The target is an anti-sigma factor antagonist from a Planctomycetales bacterium, possibly just one domain of it: MTDYQRFDVRKSGEITIVDVKAKELSELDYQEQLRDELTDLVATTSPQRLVLSLKSVEFMGSNAIGILVDVRKAVHEYGGQLILCDLQRNVRMSFKVLNLEGTLFKICDTESEALNAFA

The starting nanobody, numbered sequentially along the chain, is: QVQLQESGGGLVQPGGSLRLSCAASGSDSIILAMGWYRQAPGKQRELVAAISDEGTTNYADSVKGRFTISRDNAKNTVYLQMNSLKPEDTAVYYCTAVYLDRLVIYWGQGTQVTVSS

Computed backbone of the complex, before any changes:
């Protein structure tokens, strides 16, 4: 198990919670490391119930959204579920205007809500 | 160059039905989401329905139970079946698509739907 630089990993029962550390997901090197680390987590642990908390993230560019699309695809390939939570209003609006909320991603207001939303 | 071509709009009586279609062309990339927005005169454009590449749907509350979105991935075409139409559904309906290789919304030209007695 690698200690990750770009996020912290927590457990709540059988749910894996990832706290993304970045304030802004706009810088390429940071985003590439985040991609590599999320890919590694998903590939090595295959969590059936995964929450990504974006509480700290104040900006998320198109490349960062693309990283989350790739994570979703990987999680869905092994039959897992992905929920996003704690999105700040401007970040959540980006998902809405791109028609990604409610289609590609389930987004909850809070972590507590996300933990209760798994089927 | 990405193009979205809507069809199926028109004039219909309240309680009637229409089926909108929209074909996307001009890119070989995966279409992550397709959908429909509408804009009534004097109002802001609002989401009606969207559907993901895996078939997950999202509807505005005002159309749930009356409208059904579907897509044919082989034809890159999205459909909106509109049943139990009401005068407040009168609007220009716009097809949308979001592609994997470029995360922006592409918009069609729009098709008029008019629900009137």
């Amino acid at each position: 198990m690698t200690d990750y630089q770009r996020f912290d990993v927590r457990k709540s029962g059988e749910i894996t919670i990832v706290d993304v550390k970045a304030k802004e997901l706009s810088e390429l090197d940071y985003q590439e490391q985040l991609r590599d680390e999320l890919t590694d987590l998903v590939a090595t642990t295959s969590p059936q119930r995964l929450v990504l908390s974006l509480k700290s993230v104040e900006f998320m560019g198109s490349n960062a959204i693309g990283i989350l699309v790739d994570v979703r695809k990987a999680v869905h390939e092994y039959g897992g579920q992905l929920i996003l939570c704690d999105l700040q209003r401007n970040v959540r609006m980006s998902f809405k205007v791109l028609n990604l909320e409610g289609t590609l991603f389930k987004i909850c207001d809070t972590e507590s809500e996300a933990l209760n939303a798994f089927a | 160059q990405v193009q979205l071509q809507e069809s199926g709009g028109g004039l219909v009586q309240p309680g009637g039905s229409l089926r909108l279609s929209c074909a996307a062309s001009g890119s070989d990339s995966i279409i992550l989401a397709m959908g429909w927005y509408r804009q009534a005169p004097g109002k802001q454009r609002e989401l009606v329905a969207a559907i993901s590449d895996e078939g997950t749907t999202n509807y505005a509350d005002s159309v749930k139970g009356r409208f059904t979105i579907s897509r044919d991935n082989a034809k890159n075409t999205v459909y909106l079946q509109m049943n139990s139409l009401k005068p407040e559904d009168t609007a220009v309906y716009y097809c949308t698509a979001v592609y994997l290789d470029r995360l922006v919304i592409y918009w069609g030209q729009g098709t008029q739907v008019t629900v009137s007695s």

All structures and binding effects here are predictions from computer models, not measurements.

The first mutant changes Thr56 to Ile in CDR2, where the threonine rests against target Thr103. If this substitution is made, binding is likely to be poorer than for the parent, meaning the best design so far. The mutant cannot be placed reliably on the target, so its contacts offer no explanation. The starting design remains the parent.

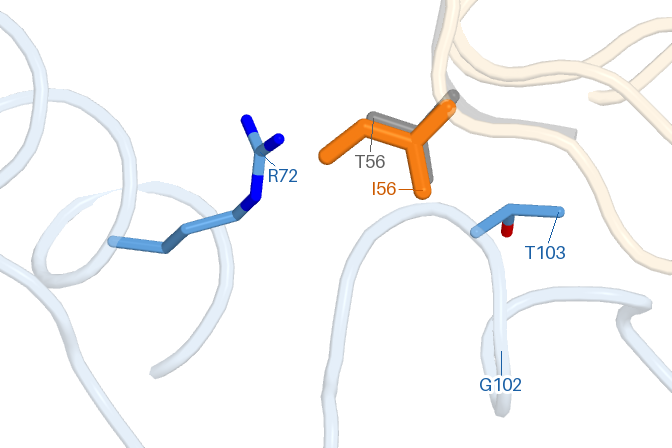
Thr56 to Ile beside target Arg72, Gly102 and Thr103, with the old side chain gray, the new one orange and target residues blue. Each close-up shows one of several predicted models, with close polar atoms joined by dashes; only those that persist from model to model count as bonds in the text.

Next, Asp53 to Thr in CDR2 is paired with Leu103 to Gln in CDR3. The aspartate forms a salt bridge with target Arg72, and the leucine lies against target Ser62 and Ile65. Together, the substitutions appear to strongly disfavor predicted binding, and the mutant has no dependable binding mode. Losing a charge pair could be costly, as could putting an amide against an isoleucine, but the two effects cannot be separated.

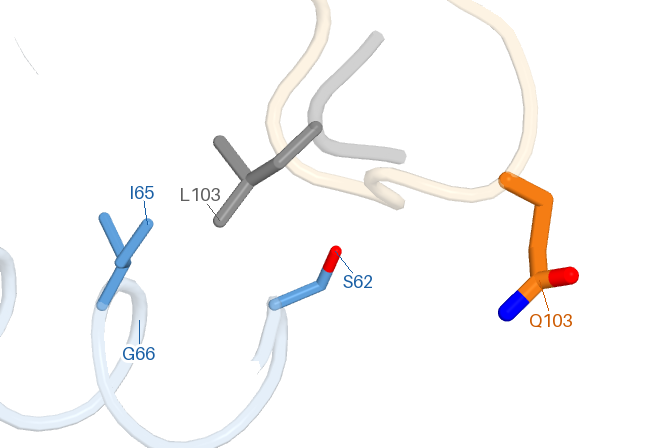
Leu103 to Gln, overlaid on the parent's pose, with target Ser62, Ile65 and Gly66.

Leu103 to Met varies that same contact with target Ser62 and Ile65 by itself. Introducing it is predicted to leave binding intact. Methionine keeps both partners and also reaches target Leu98. A flexible, nonpolar chain seems to serve about as well as leucine, but the extra reach brings no clear gain, so the parent keeps Leu103.

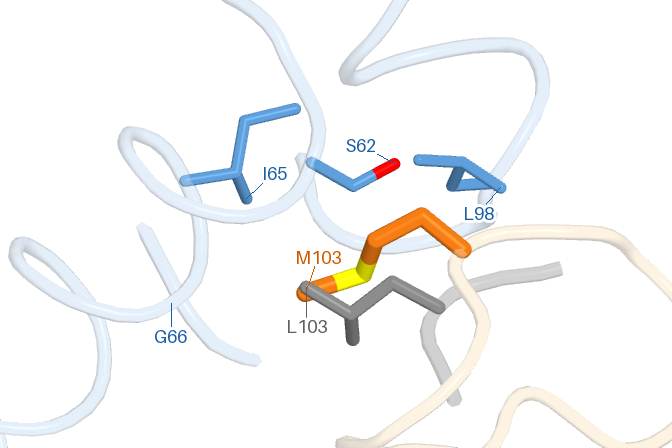
Leu103 to Met among target Ser62, Ile65, Gly66 and Leu98.

Leu103 to Ile keeps the size of the side chain facing target Ser62 and Ile65 but moves its branch toward the backbone. With this substitution, binding is likely to be comparable. Isoleucine holds on to Ile65 but not Ser62, and binder Glu54 stops packing against target Arg72. The nonpolar contact with Ile65 may be the part that matters here. The parent is unchanged.

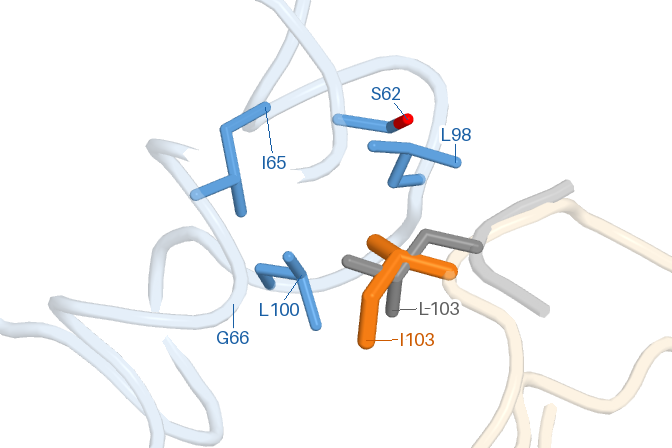
Leu103 to Ile with target Ser62, Ile65, Gly66, Leu98 and Leu100.

Back in CDR2, Thr57 to Tyr replaces a residue that only grazes target Gly102. Taken on its own, it appears to be very unfavorable for modelled binding. No trustworthy pose emerges, and the loss of such a faint contact hardly explains that. The large ring might disturb the nanobody's own loop.

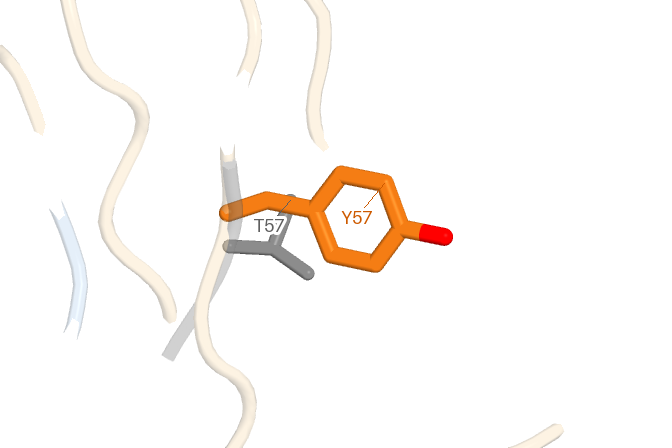
Thr57 to Tyr, with no target residue near enough to be drawn.

In CDR1, Leu32 to His alters a side chain nestled against target Val69 and Leu104. Introducing histidine is expected to lower binding sharply, and the model no longer settles on a complex. Both partners are purely aliphatic, so a polar ring would probably give up its water without finding a hydrogen bond in return.

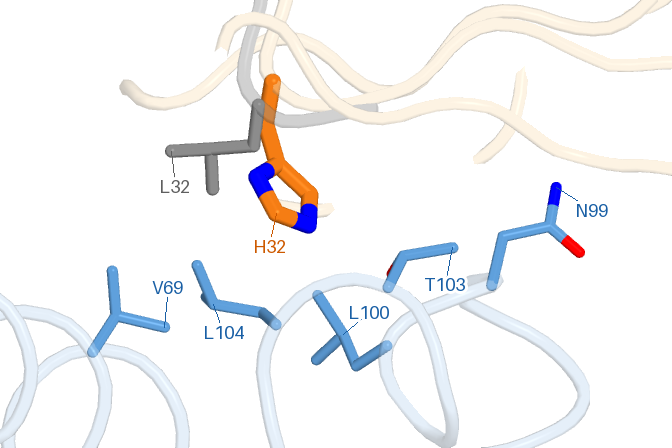
Leu32 to His near target Val69, Asn99, Leu100, Thr103 and Leu104.

Leu103 to Tyr puts an aromatic residue where the leucine meets target Ser62 and Ile65. If it is made, binding is likely to be much poorer. The mutant's placement is uncertain. Since leucine, methionine and isoleucine are all tolerated, I would infer that the site suits a medium aliphatic chain and that tyrosine is too bulky, rigid or polar.

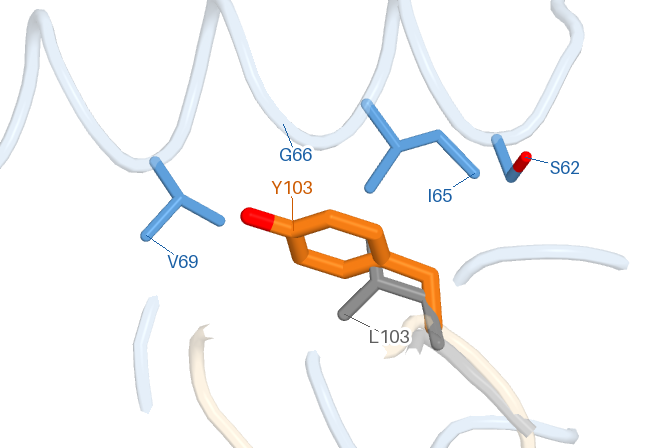
Leu103 to Tyr facing target Ser62, Ile65, Gly66 and Val69.

The next mutant combines Thr56 to Ile with Leu100 to Arg in CDR3. In the parent, Thr56 leans on target Thr103, while the binder's Leu100 just brushes target Val69. Together, the substitutions appear to favor binding in the model, and this mutant becomes the parent.

Ile56 keeps the Thr103 contact. Arg100 forms a salt bridge with target Asp70, lies along target Gly66 and hydrogen bonds to its backbone. The gain comes even though Arg100 is near the like charge of target Arg35, and target Arg72 loses its salt bridge to Asp53 and its packing with Glu54. Ile56 alone was unfavorable, so the arginine probably drives the improvement, at least alongside Ile56, by reaching polar groups that leucine cannot use.

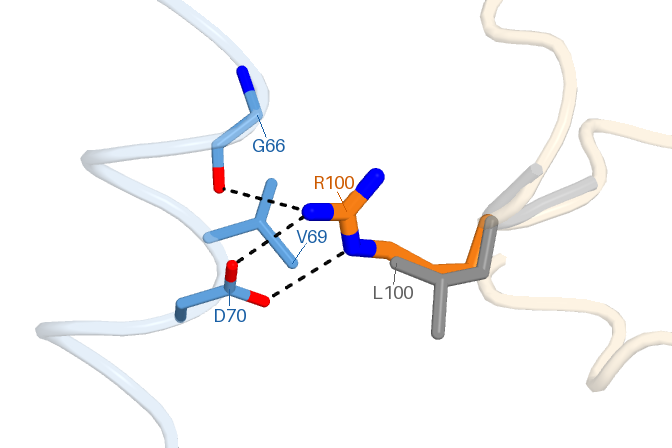
Leu100 to Arg with target Gly66, Val69 and Asp70.

Glu54 to Ser shortens a CDR2 residue that makes a salt bridge with target Arg72 and a hydrogen bond with target His76. Introducing serine is predicted to lower binding greatly, and no convincing complex is found. Serine has neither the charge nor the reach of glutamate. That may matter all the more in a parent whose Asp53 no longer pairs with Arg72.

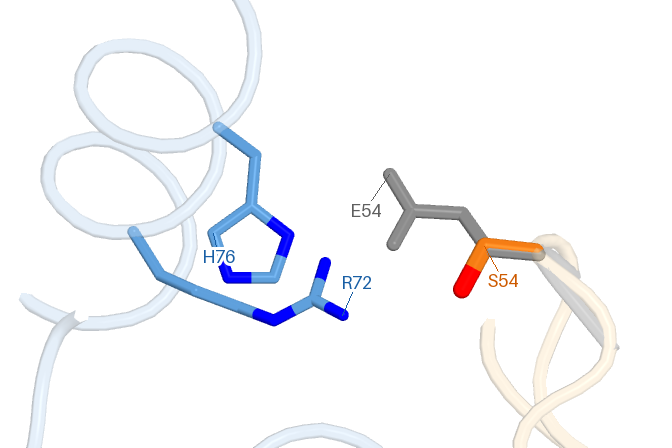
Glu54 to Ser, overlaid on the parent's pose, with target Arg72 and His76.

Also in CDR2, Ile51 to Leu comes with Ser52 to Asp. The isoleucine has only glancing contact with target Thr103, whereas the serine sits right against it. If both substitutions are made, binding is likely to be far poorer. The pose becomes unreliable. Burying a carboxylate against the target's loop is one plausible cost, though the change at position 51 could contribute too.

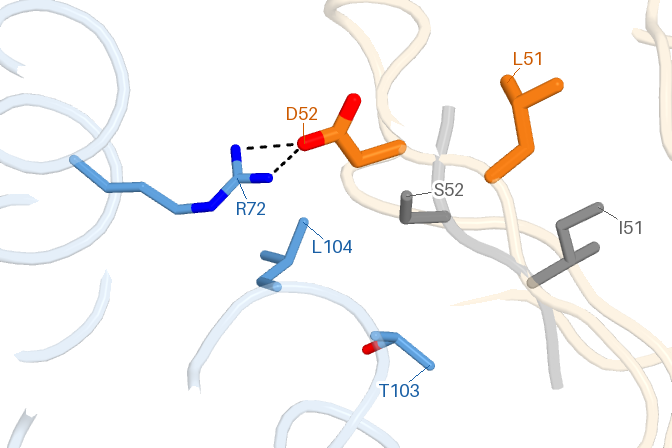
Ile51 to Leu and Ser52 to Asp near target Arg72, Thr103 and Leu104.

Ser52 to Leu changes that contact with target Thr103 while leaving Ile51 in place. Taken on its own, it appears to weigh heavily against predicted binding, and the mutant lacks a well-defined position on the target. Both a charged and a nonpolar replacement have now appeared in poor mutants, and both are larger than serine. My reading is that space is tight here.

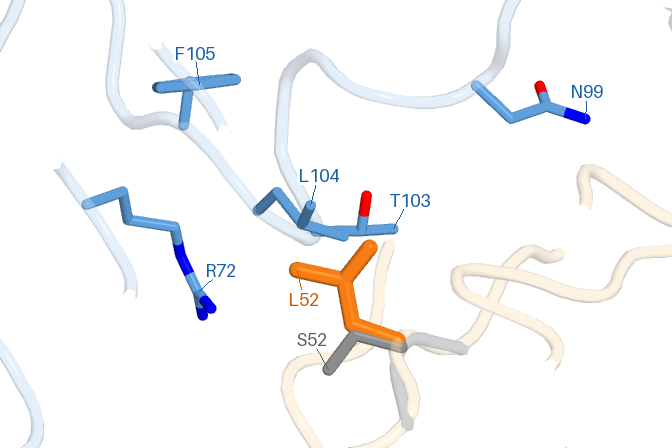
Ser52 to Leu, overlaid on the parent's pose, with target Arg72, Asn99, Thr103, Leu104 and Phe105.

In CDR3, Ile105 to Leu reshapes a side chain that lightly touches target Val97, Leu98 and Asn99 in the current parent. Introducing leucine is expected to raise binding, and it is carried forward. It skims the same residues, so the contacts do not explain the gain. Moving the branch away from the backbone may let the side chain or its loop sit more comfortably.

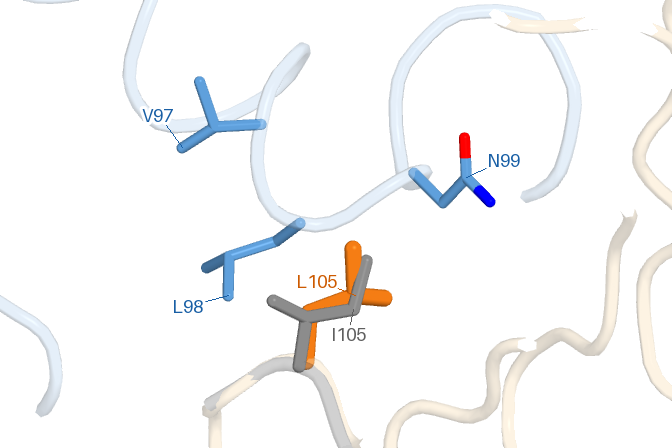
Ile105 to Leu beside target Val97, Leu98 and Asn99.

Thr57 to Leu is then combined with Leu103 to Val. Thr57 is at the fringe of the interface by target Gly102, and Leu103 covers target Ser62 and Ile65. With both substitutions, binding is likely to be poorer, so neither is kept.

The nanobody adopts a different pose, in which Leu57 has no consistent partner. Val103 contacts target Met60, Ile65 and Phe95 and forms a backbone-to-backbone hydrogen bond with Met60. Those contacts look attractive, but they belong to a less favorable arrangement overall. Valine may be too short to hold the original one, or Leu57 may upset CDR2.

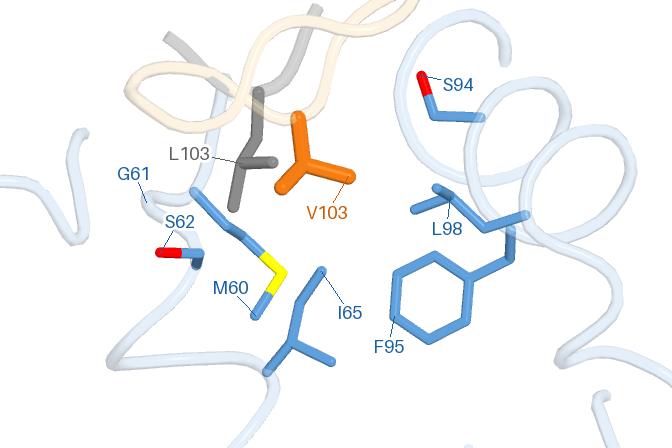
Leu103 to Val, with the parent overlaid on the mutant's pose, near target Met60, Ser62, Ile65 and Phe95.

Tyr99 to Gln changes a CDR3 residue that has no lasting contact with the target. By itself, it appears to be very damaging to computed binding. Glutamine makes no lasting contact either, so the interface gives no direct explanation. The aromatic ring may support the loop that presents the binder's Arg100 and Leu103.

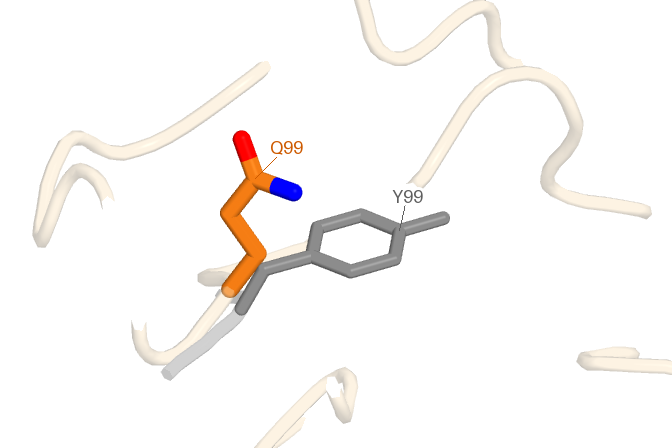
Tyr99 to Gln, with no target residue within drawing distance.

Another mutant pairs Ala33 to Val in CDR1 with Arg100 to Leu. The alanine lightly contacts target Asn99, Thr103 and Leu104. The arginine engages target Gly66, Val69 and Asp70, with target Arg35 close by. Introducing both is predicted to leave binding about where it was, and the parent stands.

Val33 presses against Thr103, while the restored leucine only skirts target Val69, Asp70 and Lys73. Elsewhere, binder Val98 gains contact with target Leu98, and binder Asn58 loses contact with target Gly102. Added packing may offset the lost salt bridge, although neither substitution is isolated. Arg100 therefore looks useful in some settings without being indispensable.

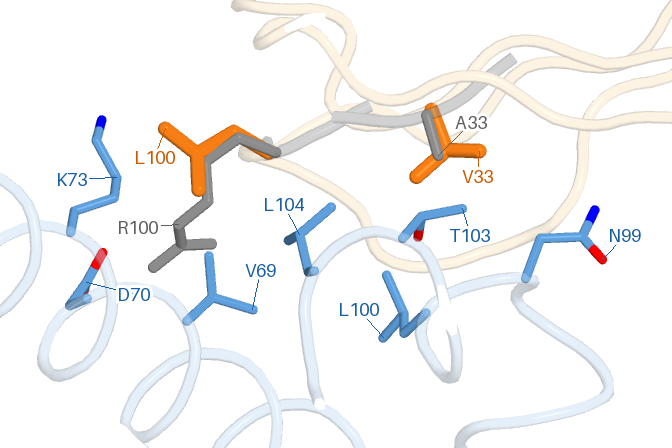
Ala33 to Val and Arg100 to Leu, with target residues including Val69, Asp70, Lys73 and Thr103.

Ile51 to Pro alters the start of CDR2, where the isoleucine makes only marginal contact with target Thr103. If it is made, binding is likely to be much poorer, and the model cannot place the nanobody with any certainty. Proline removes a backbone NH and restricts the chain, so it probably distorts the strand leading into Ser52, Asp53 and Glu54.

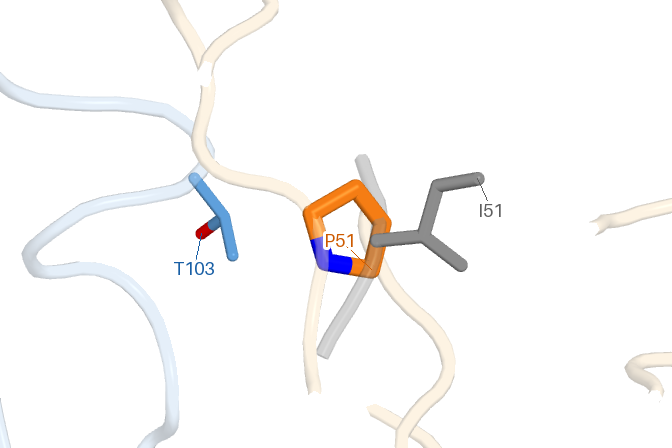
Ile51 to Pro, overlaid on the parent's pose, next to target Thr103.

Leu32 to Ser and Val98 to Ala shrink side chains in CDR1 and CDR3. Leu32 is seated against target Val69 and Leu104, and Val98 just reaches target Leu98 and Leu100. Together, they appear to strongly disfavor predicted binding. The nanobody shifts to another pose, with Ser32 grazing target Ser94 and Ala98 against target Met93. Too little nonpolar surface may remain to hold the original site. That fits the histidine result at position 32, but Ala98 may share the blame.

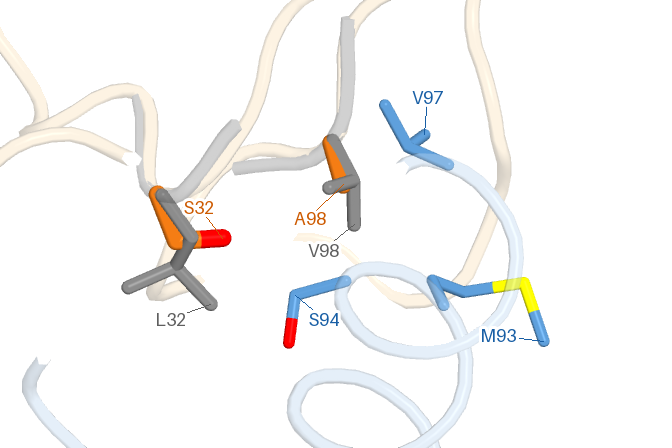
Leu32 to Ser and Val98 to Ala, with the parent overlaid on the mutant's pose, near target Met93, Ser94 and Val97.

Gly35 to Ser adds a side chain at the end of CDR1, where the glycine makes no regular contact with the target. Introducing serine is predicted to raise binding, and this mutant becomes the parent. Ser35 hydrogen bonds to target Asn99. Binder Asp53 also regains its salt bridge with target Arg72, while binder Asn58 loses contact with target Gly102. The small hydroxyl probably helps by giving the asparagine another partner without crowding it.

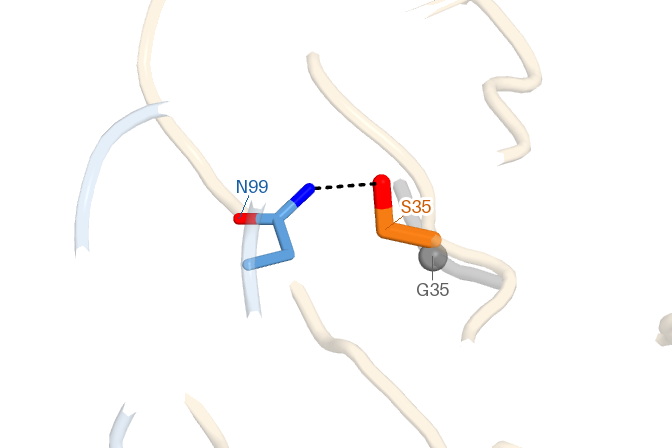
Gly35 to Ser next to target Asn99.

Leu32 to Met is combined with Ile51 to Pro. Leu32 now lies against target Val69, Leu100 and Leu104, and Ile51 still only brushes target Thr103. If both substitutions are made, binding is likely to be far poorer, and no reliable pose is obtained. Proline alone was very unfavorable in the previous parent and could account for this, so the mutant says little about methionine.

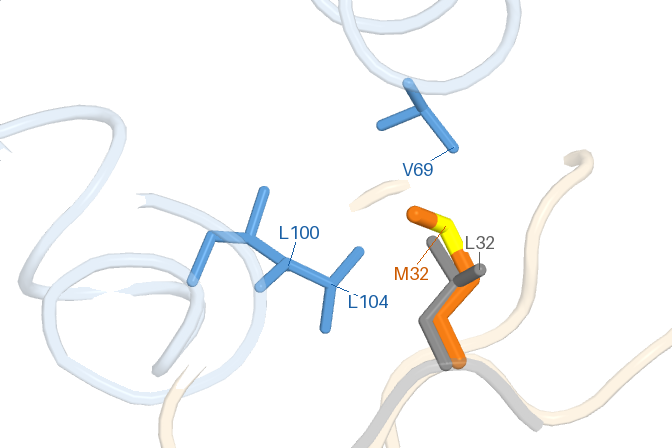
Leu32 to Met, overlaid on the parent's pose, with target Val69, Leu100 and Leu104.

The best design overall carries Gly35 to Ser, Thr56 to Ile, Leu100 to Arg and Ile105 to Leu. Its interface is modelled with confidence, and it is predicted to bind far better than the starting nanobody.

Its sequence is: QVQLQESGGGLVQPGGSLRLSCAASGSDSIILAMSWYRQAPGKQRELVAAISDEGITNYADSVKGRFTISRDNAKNTVYLQMNSLKPEDTAVYYCTAVYRDRLVLYWGQGTQVTVSS

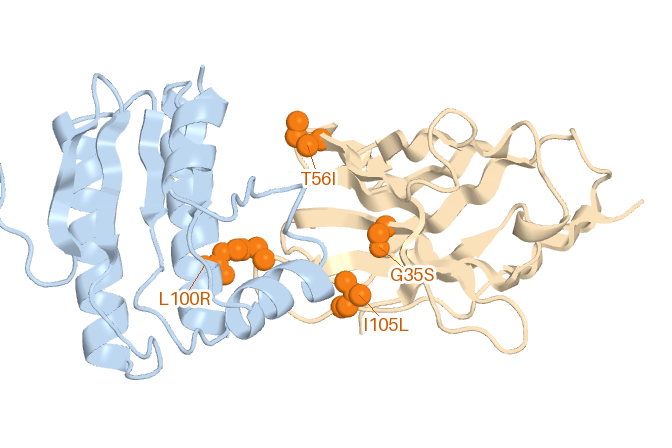
The final complex, with the target pale blue, the binder pale orange and the side chains that differ from the start shown as orange spheres.

For this target, the predictions favor medium aliphatic side chains on the nonpolar patches. The binder's Leu32 covers target Val69, Leu100 and Leu104, and its Leu105 ends up against target Leu98. Binder position 103 meets target Ile65 and takes leucine, methionine or isoleucine about equally well.

Around those contacts, the predictions favor matched polar groups. Acidic residues at binder positions 53 and 54 face target Arg72, with Glu54 also reaching target His76. Binder Ser35 and framework Tyr37 both hydrogen bond to target Asn99. Arginine at binder position 100 suits target Asp70 and the Gly66 backbone, though leucine gives a similar result when accompanied by Val33. Against target Thr103, binder position 52 seems to need a small residue. Ile56 touches the same threonine but shows no benefit of its own.

The predictions argue against polar residues at binder position 32, a larger side chain at 52, serine in place of Glu54 and tyrosine at 103. They also favor leaving the binder's Ile51, Thr57 and Tyr99 alone: these make little or no contact with the target, yet every mutant that changes one of them is expected to bind less well.